# Mutating a nanobody against the At3g58340 MATH domain

The target is the MATH domain of the Arabidopsis thaliana MATH domain and coiled-coil domain-containing protein At3g58340.

Target sequence: DKKFCWEIKNFSSLNSERCHSVPVVIGDCKWRLVAFPKGYKADYLSLYLEVADFKSLPSGWRRYVKFRACIVNQLSQELSVQQETQRWFDQNAPGWGFENMLLLTELNAKDGGFLVNGQVMIVAEV

Starting nanobody, numbered sequentially rather than by an antibody scheme: EVQLVESGGGVVQPGGSLRLSCAASGFTFSKYYMSWVRQAPGKGPEWVSYISARRGRTRYADSVKGRFTISRDNSKNTLYLQMNSLRPEDTALYYCAKPGEGPPGSPFRLSSQGTLVTVSS

A model of the two together, with the target as the first chain:
């Protein structure tokens, strides 16, 4: 098990459709978080765990992962949003996660606690 | 197995009220925010309302603000939508929704049959 934090700075200024954390080595491969700050339908922040170099892995590779993700409420911990899943990752599904991780109107709410000083904090445990 | 079962829909005249319920099972209800989504005939799904897992923070689509109230009872694993001052444009199949999971690029998925609300004179 490995726990790591991803601080997305200048969140409101992001122009790209997706962004990534720095990869973390867990076991014998590299994992990263992938966020879609505008979501696929622009209603939600989407958040996924992905094998960072999956194309370089041997054919037929598989990894069983328990993944827990938390969008931190920086003003009140009990308002943090958590989701968890466990599954096999493989060449057909190298990424998996939560398309509807947090409603963007809630994330962007003034004094709502998720967006503080332009920064969103995500904690993951793999 | 996650199950969400909606009830409380029906036929009502404009200006009327209905209260929808959603019974949840197969997951720890109190850990997840919940939403109501509706789908009118011939249209795609429309987000209606949101309630946080704890402390009752709520959000509403502009089209329903002031008329609809989302609530939850975590001890009963139940989500509610109180709908007042109903209008013909509120006619739709209503679904409760748990945050979902899947590979990147998956469309929003409704996990239930929904409950039909018809508003007509």
């Amino acid at each position: 098990d490995k726990k790591f934090c991803w601080e997305i700075k200048n969140f409101s200024s992001l122009n790209s459709e997706r962004c990534h954390s720095v990869p973390v080595v867990i076991g014998d491969c590299k994992w990263r978080l992938v966020a879609f700050p505008k979501g696929y339908k622009a209603d939600y922040l989407s958040l996924y765990l992905e094998v960072a170099d999956f194309k370089s892995l041997p054919s037929g590779w598989r990894r069983y992962v328990k993944f827990r993700a938390c969008i931190v409420n920086q003003l009140s911990q009990e308002l943090s949003v958590q989701q968890e899943t466990q599954r096999w990752f493989d060449q057909n599904a190298p990424g998996w996660g939560f398309e509807n991780m947090l409603l963007l109107t809630e994330l962007n709410a003034k004094d709502g606690g998720f967006l503080v000083n332009g920064q969103v904090m995500i904690v993951a445990e793999v | 197995e996650v199950q969400l079962v909606e009830s409380g829909g029906g036929v009502v005249q404009p200006g009327g009220s209905l209260r929808l319920s959603c019974a949840a099972s197969g997951f720890t209800f109190s850990k997840y925010y919940m939403s109501w989504v509706r789908q009118a005939p011939g249209k795609g799904p429309e987000w209606v309302s949101y309630i946080s897992a704890r402390r009752g923070r709520t959000r509403y689509a502009d089209s329903v603000k002031g008329r609809f109230t989302i609530s939850r009872d975590n001890s009963k694993n139940t989500l509610y939508l109180q709908m007042n001052s109903l209008r013909p444009e509120d006619t739709a199949l209503y679904y409760c929704a748990k945050p979902g999971e899947g590979p990147p690029g998956s469309p929003f998925r409704l996990s239930s049959q929904g409950t039909l609300v018809t508003v007509s004179s």

However plausible they look, the structures and binding effects described here are predictions, not measurements.

## Trial 1: Pro104 to Leu

Changing binder Pro104 to Leu leaves computed binding about the same. The proline rests against target Tyr48 and Gly95, but the mutant cannot be placed reliably, so the leucine's contacts are unknown. The starting design remains the running best.

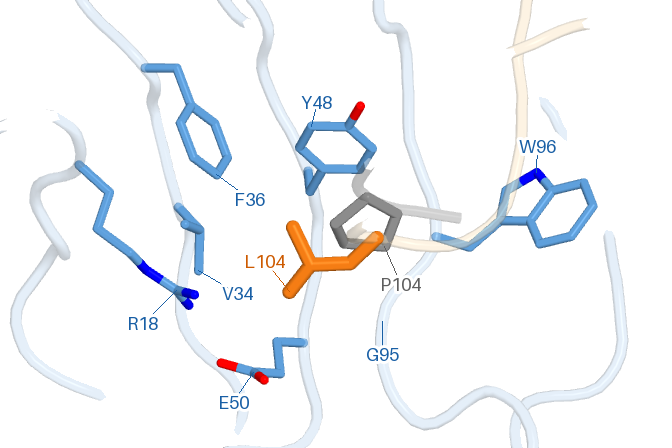
Pro104 to Leu near target Tyr48 and Gly95, with the old side chain gray, the new one orange and target residues blue. Here and below, any dashes link polar atoms that lie close in one sampled model; some don't hold up in repeat predictions, and the text doesn't count them.

## Trial 2: Tyr33 to Phe, Pro103 to Leu, Pro104 to Leu, Ser106 to Lys

With these four binder mutations the modelled interface improves, giving a new running best. Phe33 gives up tyrosine's hydrogen bond to the target Asn100 backbone and nestles against target Tyr44, Asn100, Met101 and Leu102. Binder Leu103 keeps target Trp96 and adds Ala93, while binder Lys106 only grazes the surface.

Leu104 spreads across target Val34, Phe36, Tyr48, Glu50 and Gly95, forming a backbone hydrogen bond with that glycine. Broader nonpolar packing may explain the gain, but no single mutation can be credited, and Leu104 alone was not enough.

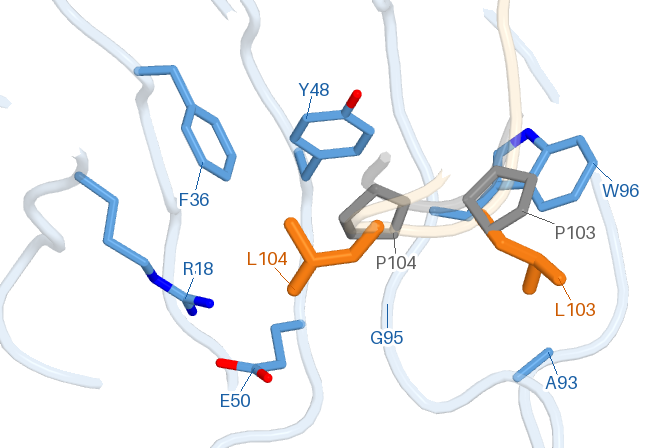
Pro103 to Leu and Pro104 to Leu near target Phe36, Tyr48, Ala93 and Trp96.

## Trial 3: Phe33 to Tyr, Arg55 to Gly, Glu101 to Ala, Leu103 to Pro

Computed binding goes down with this set. In the running best, binder Arg55 forms a salt bridge with target Glu78, and binder Glu101 hydrogen-bonds to target Thr85 and Trp96. Glycine and alanine lack those polar side chains, but two simultaneous reversions and an uncertain pose leave the cause open.

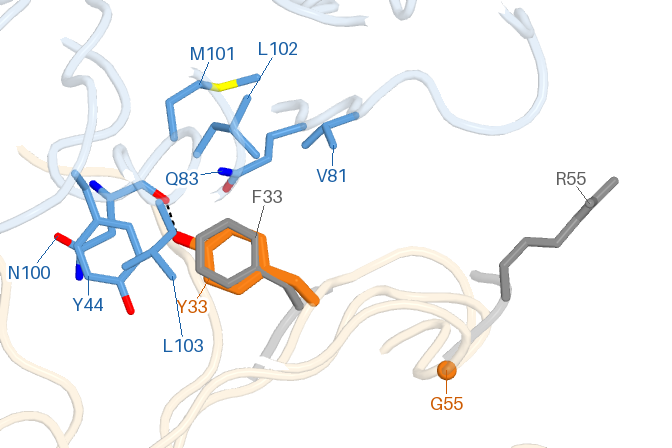
Phe33 to Tyr and Arg55 to Gly, with target Tyr44, Val81 and Asn100.

## Trial 4: Phe33 to His, Lys106 to Glu, Pro107 to Thr, Phe108 to Arg

Here the modelled interface deteriorates sharply, and no dependable pose emerges. Beforehand, binder Pro107 leans on target Lys41, and binder Phe108 on target Glu99 and Asn100. Polar histidine may suit the largely nonpolar surroundings of binder Phe33 poorly, though any of the four mutations could contribute.

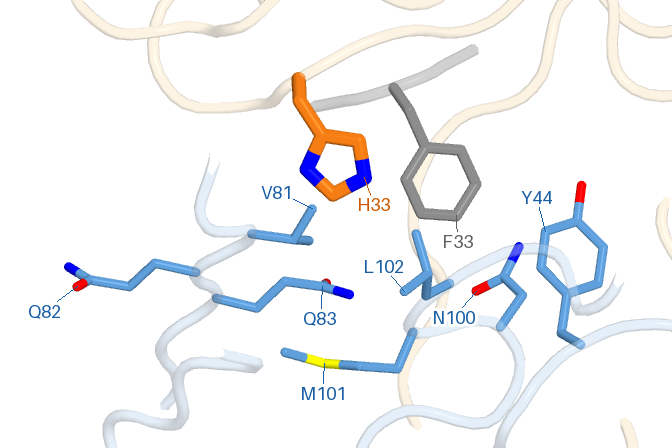
Phe33 to His among target Tyr44, Val81, Met101 and Leu102.

## Trial 5: Arg54 to Lys

Swapping binder Arg54 to Lys makes little difference to computed binding and is not kept. Arginine hydrogen-bonds to the backbone of target Glu78, which lysine merely brushes. Neighbouring binder Arg55 also loses its salt bridge to that glutamate, suggesting that these contacts are dispensable.

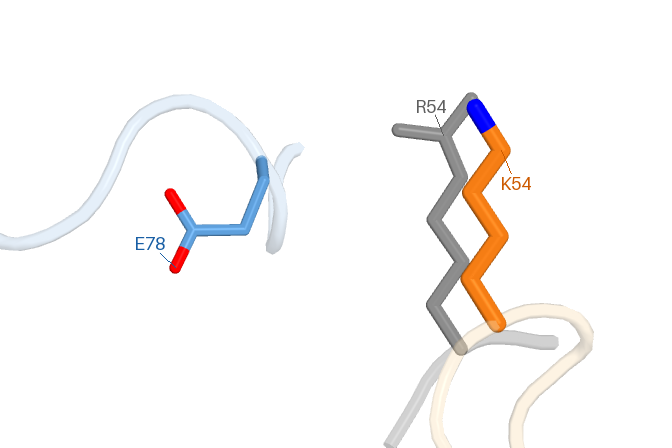
Arg54 to Lys beside target Glu78.

## Trial 6: Arg55 to Asn, Arg59 to Tyr, Pro107 to Tyr, Phe108 to Tyr

Computed binding holds roughly level, so the running best stands. The binder loses its salt bridges to target Glu78 and Glu106. In exchange, its Tyr59 lies against target Leu103, Thr105 and Glu106, its Tyr50 hydrogen-bonds to target Glu106, and its Tyr107 bonds to the target Lys41 backbone. The gains and losses may cancel.

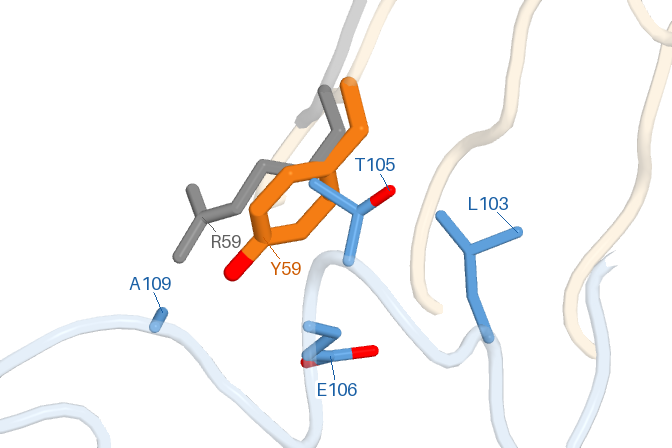
Arg59 to Tyr near target Leu103, Thr105 and Glu106.

## Trial 7: Tyr50 to Leu, Pro107 to Val

The modelled interface deteriorates with this pair. Binder Tyr50 had rested on target Leu103 and Glu106, and binder Pro107 on target Lys41. Losing the aromatic ring or proline's backbone restraint could be responsible, but the new pose is too uncertain to tell.

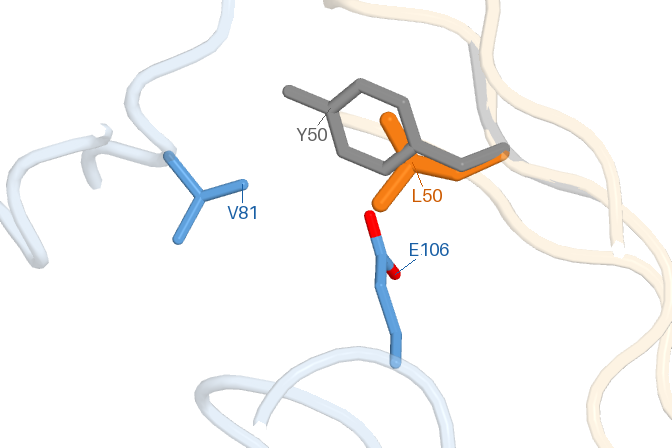
Tyr50 to Leu with target Val81 and Glu106, the old binder overlaid on the new pose.

## Trial 8: Arg57 to Lys

Mutating binder Arg57 to Lys sends computed binding down. Arginine forms a salt bridge with target Glu106. Since lysine keeps the charge, arginine's reach or forked hydrogen-bonding group probably matters, although there is no trustworthy mutant structure to confirm it.

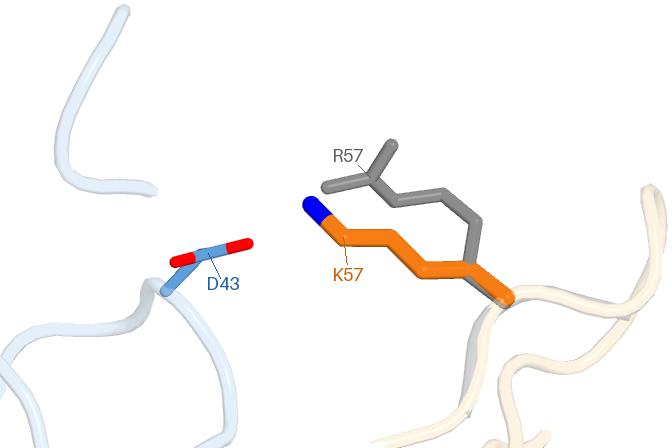
Arg57 to Lys with target Asp43, the old binder overlaid on the new pose.

## Trial 9: Phe33 to Lys, Gly105 to Phe

Computed binding goes down steeply, and the binder's placement becomes unclear. Lysine would bring a charge to where binder Phe33 meets target Tyr44, Met101 and Leu102. Binder Gly105 hydrogen-bonds through its backbone to target Tyr40, and a bulky ring might distort that loop. Either could explain the loss.

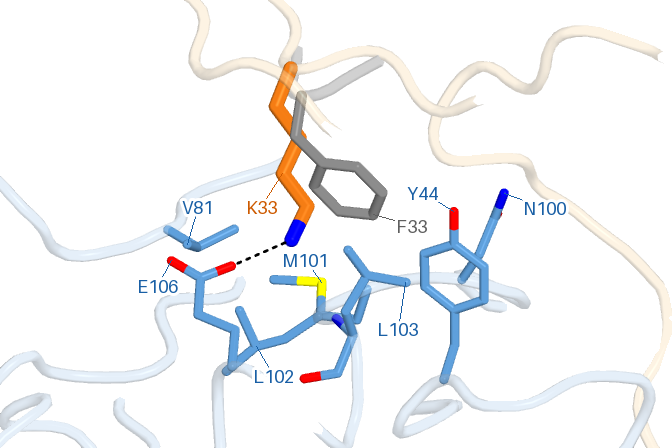
Phe33 to Lys near target Tyr44, Val81, Met101 and Leu102.

## Trial 10: Leu103 to Pro

Reverting binder Leu103 to Pro leaves the modelled interface about as good as before. Proline loses target Ala93 but still touches Trp96, so leucine's extra contact seems to add little. The running best keeps the leucine.

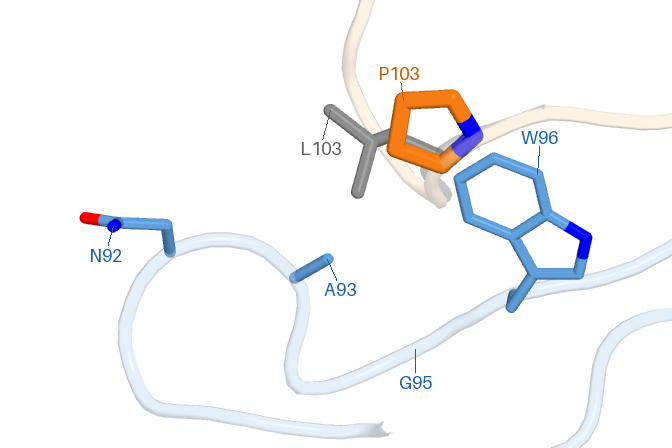
Leu103 to Pro beside target Ala93 and Trp96.

## Trial 11: Arg57 to Asn, Pro99 to Thr

Together, these mutations bring computed binding down. Neutral asparagine cannot reproduce binder Arg57's salt bridge to target Glu106, in keeping with the sensitivity seen in trial 8. However, binder Pro99, which contacts target Asn100, changes too, and the new contacts cannot be read reliably.

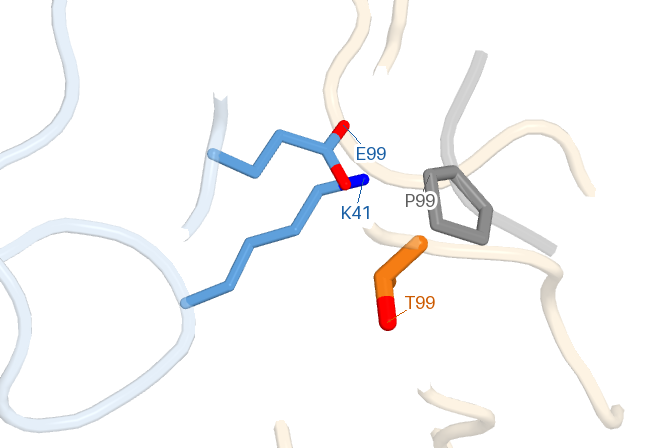
Pro99 to Thr with target Lys41 and Glu99, the old binder overlaid on the new pose.

## Trial 12: Arg59 to Tyr, Glu101 to Ser

The modelled interface improves greatly, and both mutations enter the running best. Binder Tyr59 trades a salt bridge to target Glu106 for packing across target Leu103, Thr105 and Glu106. Binder Tyr50 gains contact with target Tyr44 and a hydrogen bond to Glu106.

Binder Ser101 preserves glutamate's hydrogen bonds to target Thr85 and Trp96 and now also packs against the threonine. A small, neutral residue may fit beside target Trp96 and Phe98 without the cost of burying a charge, but this trial cannot divide the credit.

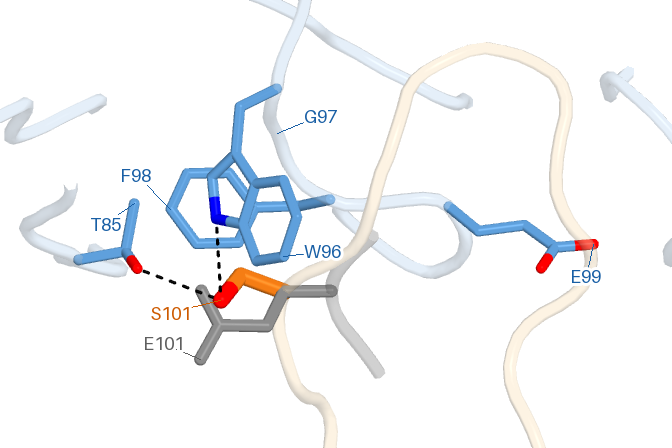
Glu101 to Ser near target Thr85, Trp96 and Phe98.

## Trial 13: Phe108 to Arg

Computed binding goes up slightly with binder Phe108 to Arg, which is carried forward. The ring's packing against target Glu99 disappears, while the backbone hydrogen bond to it survives. Arginine may complement that glutamate's charge, though no salt bridge appears. Elsewhere, binder Pro107 picks up target Tyr40, and binder Leu104 exchanges target Phe36 for Val34. In hindsight, this mutation is unlikely to explain trial 4 by itself.

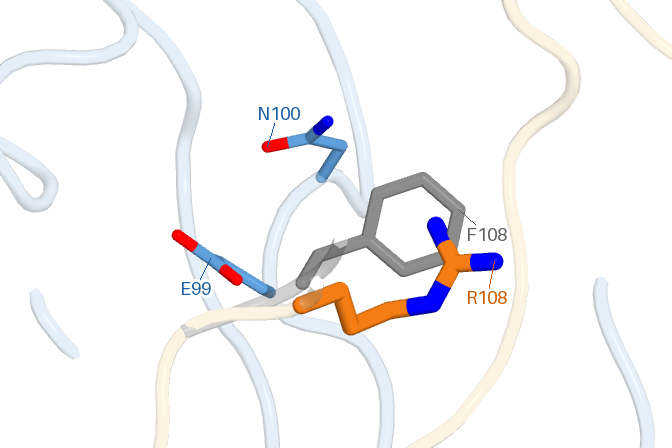
Phe108 to Arg beside target Glu99 and Asn100.

## Trial 14: Ser35 to Met, Ser52 to Asn, Ser101 to Tyr, Leu104 to Tyr

With this combination the modelled interface deteriorates severely. Binder Ser35 and Ser52 scarcely reach the target, whereas its Ser101 and Leu104 are closely engaged around target Trp96 and Tyr48, respectively. Every replacement is larger, so crowding is plausible, but without a credible pose it cannot be located.

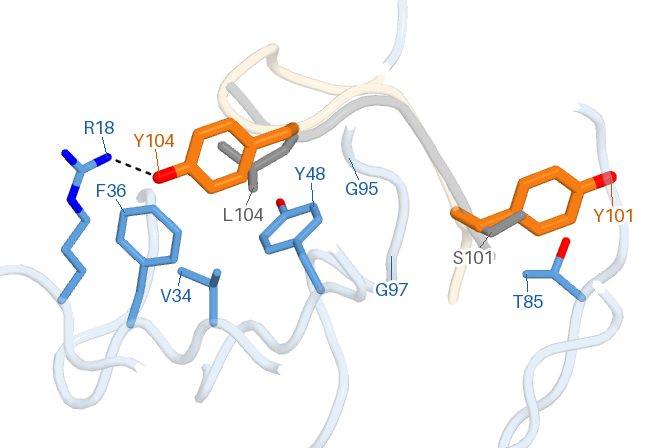
Leu104 to Tyr and Ser101 to Tyr near target Val34, Tyr48, Thr85 and Gly95.

## Trial 15: Tyr59 to Arg

When binder Tyr59 returns to Arg, computed binding goes down, so tyrosine stays. The salt bridge to target Glu106 is restored, but contact with target Thr105 is lost, and binder Tyr50 loses both its hydrogen bond to target Glu106 and its contact with Tyr44. This reversion isolates a benefit from Tyr59 in this background, probably through packing and support for Tyr50.

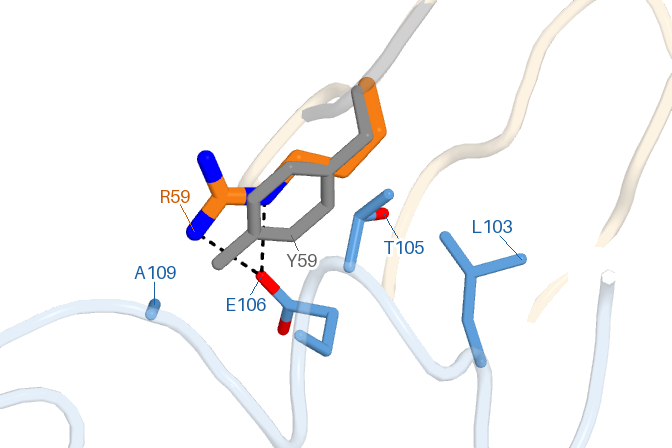
Tyr59 to Arg near target Leu103, Thr105 and Glu106.

## The overall best design

The design from trial 13 finishes best, with computed binding far above the start and a confidently predicted interface. It carries Tyr33 to Phe, Arg59 to Tyr, Glu101 to Ser, Pro103 to Leu, Pro104 to Leu, Ser106 to Lys and Phe108 to Arg.

Final sequence: EVQLVESGGGVVQPGGSLRLSCAASGFTFSKYFMSWVRQAPGKGPEWVSYISARRGRTYYADSVKGRFTISRDNSKNTLYLQMNSLRPEDTALYYCAKPGSGLLGKPRRLSSQGTLVTVSS

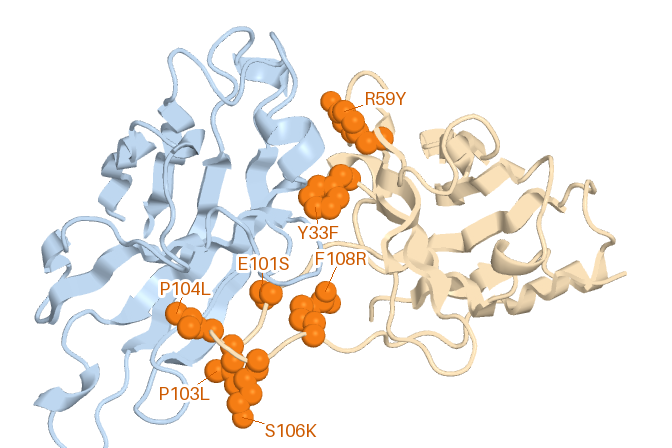
The final complex, with the target pale blue, the binder pale orange and side chains that differ from the start as orange spheres.

## What this target wants from a binder

Around target Leu103, Thr105 and Glu106, the predictions favor aromatic packing from binder Trp47, Tyr50 and Tyr59, plus a salt bridge from binder Arg57. Single mutations support tyrosine over arginine at 59 and arginine over lysine at 57.

They also favor phenylalanine at binder 33 against target Tyr44 and Met101, a small polar residue at binder 101 beside target Thr85 and Trp96, and leucine at binder 104 against target Tyr48, although these preferences rest on combined mutations. Backbone hydrogen bonds tie the binder's long loop to target Gly95, Gly97 and Glu99. Arginine at binder 108 helps slightly, while binder 54 tolerates lysine and 103 accepts proline.

The predictions argue against replacing binder Arg57 or giving up Tyr59 just to gain a salt bridge. More tentatively, because the evidence comes from groups of mutations, they discourage histidine or lysine at binder 33, losing the ring at 50, and bulky aromatics at 101, 104 or 105.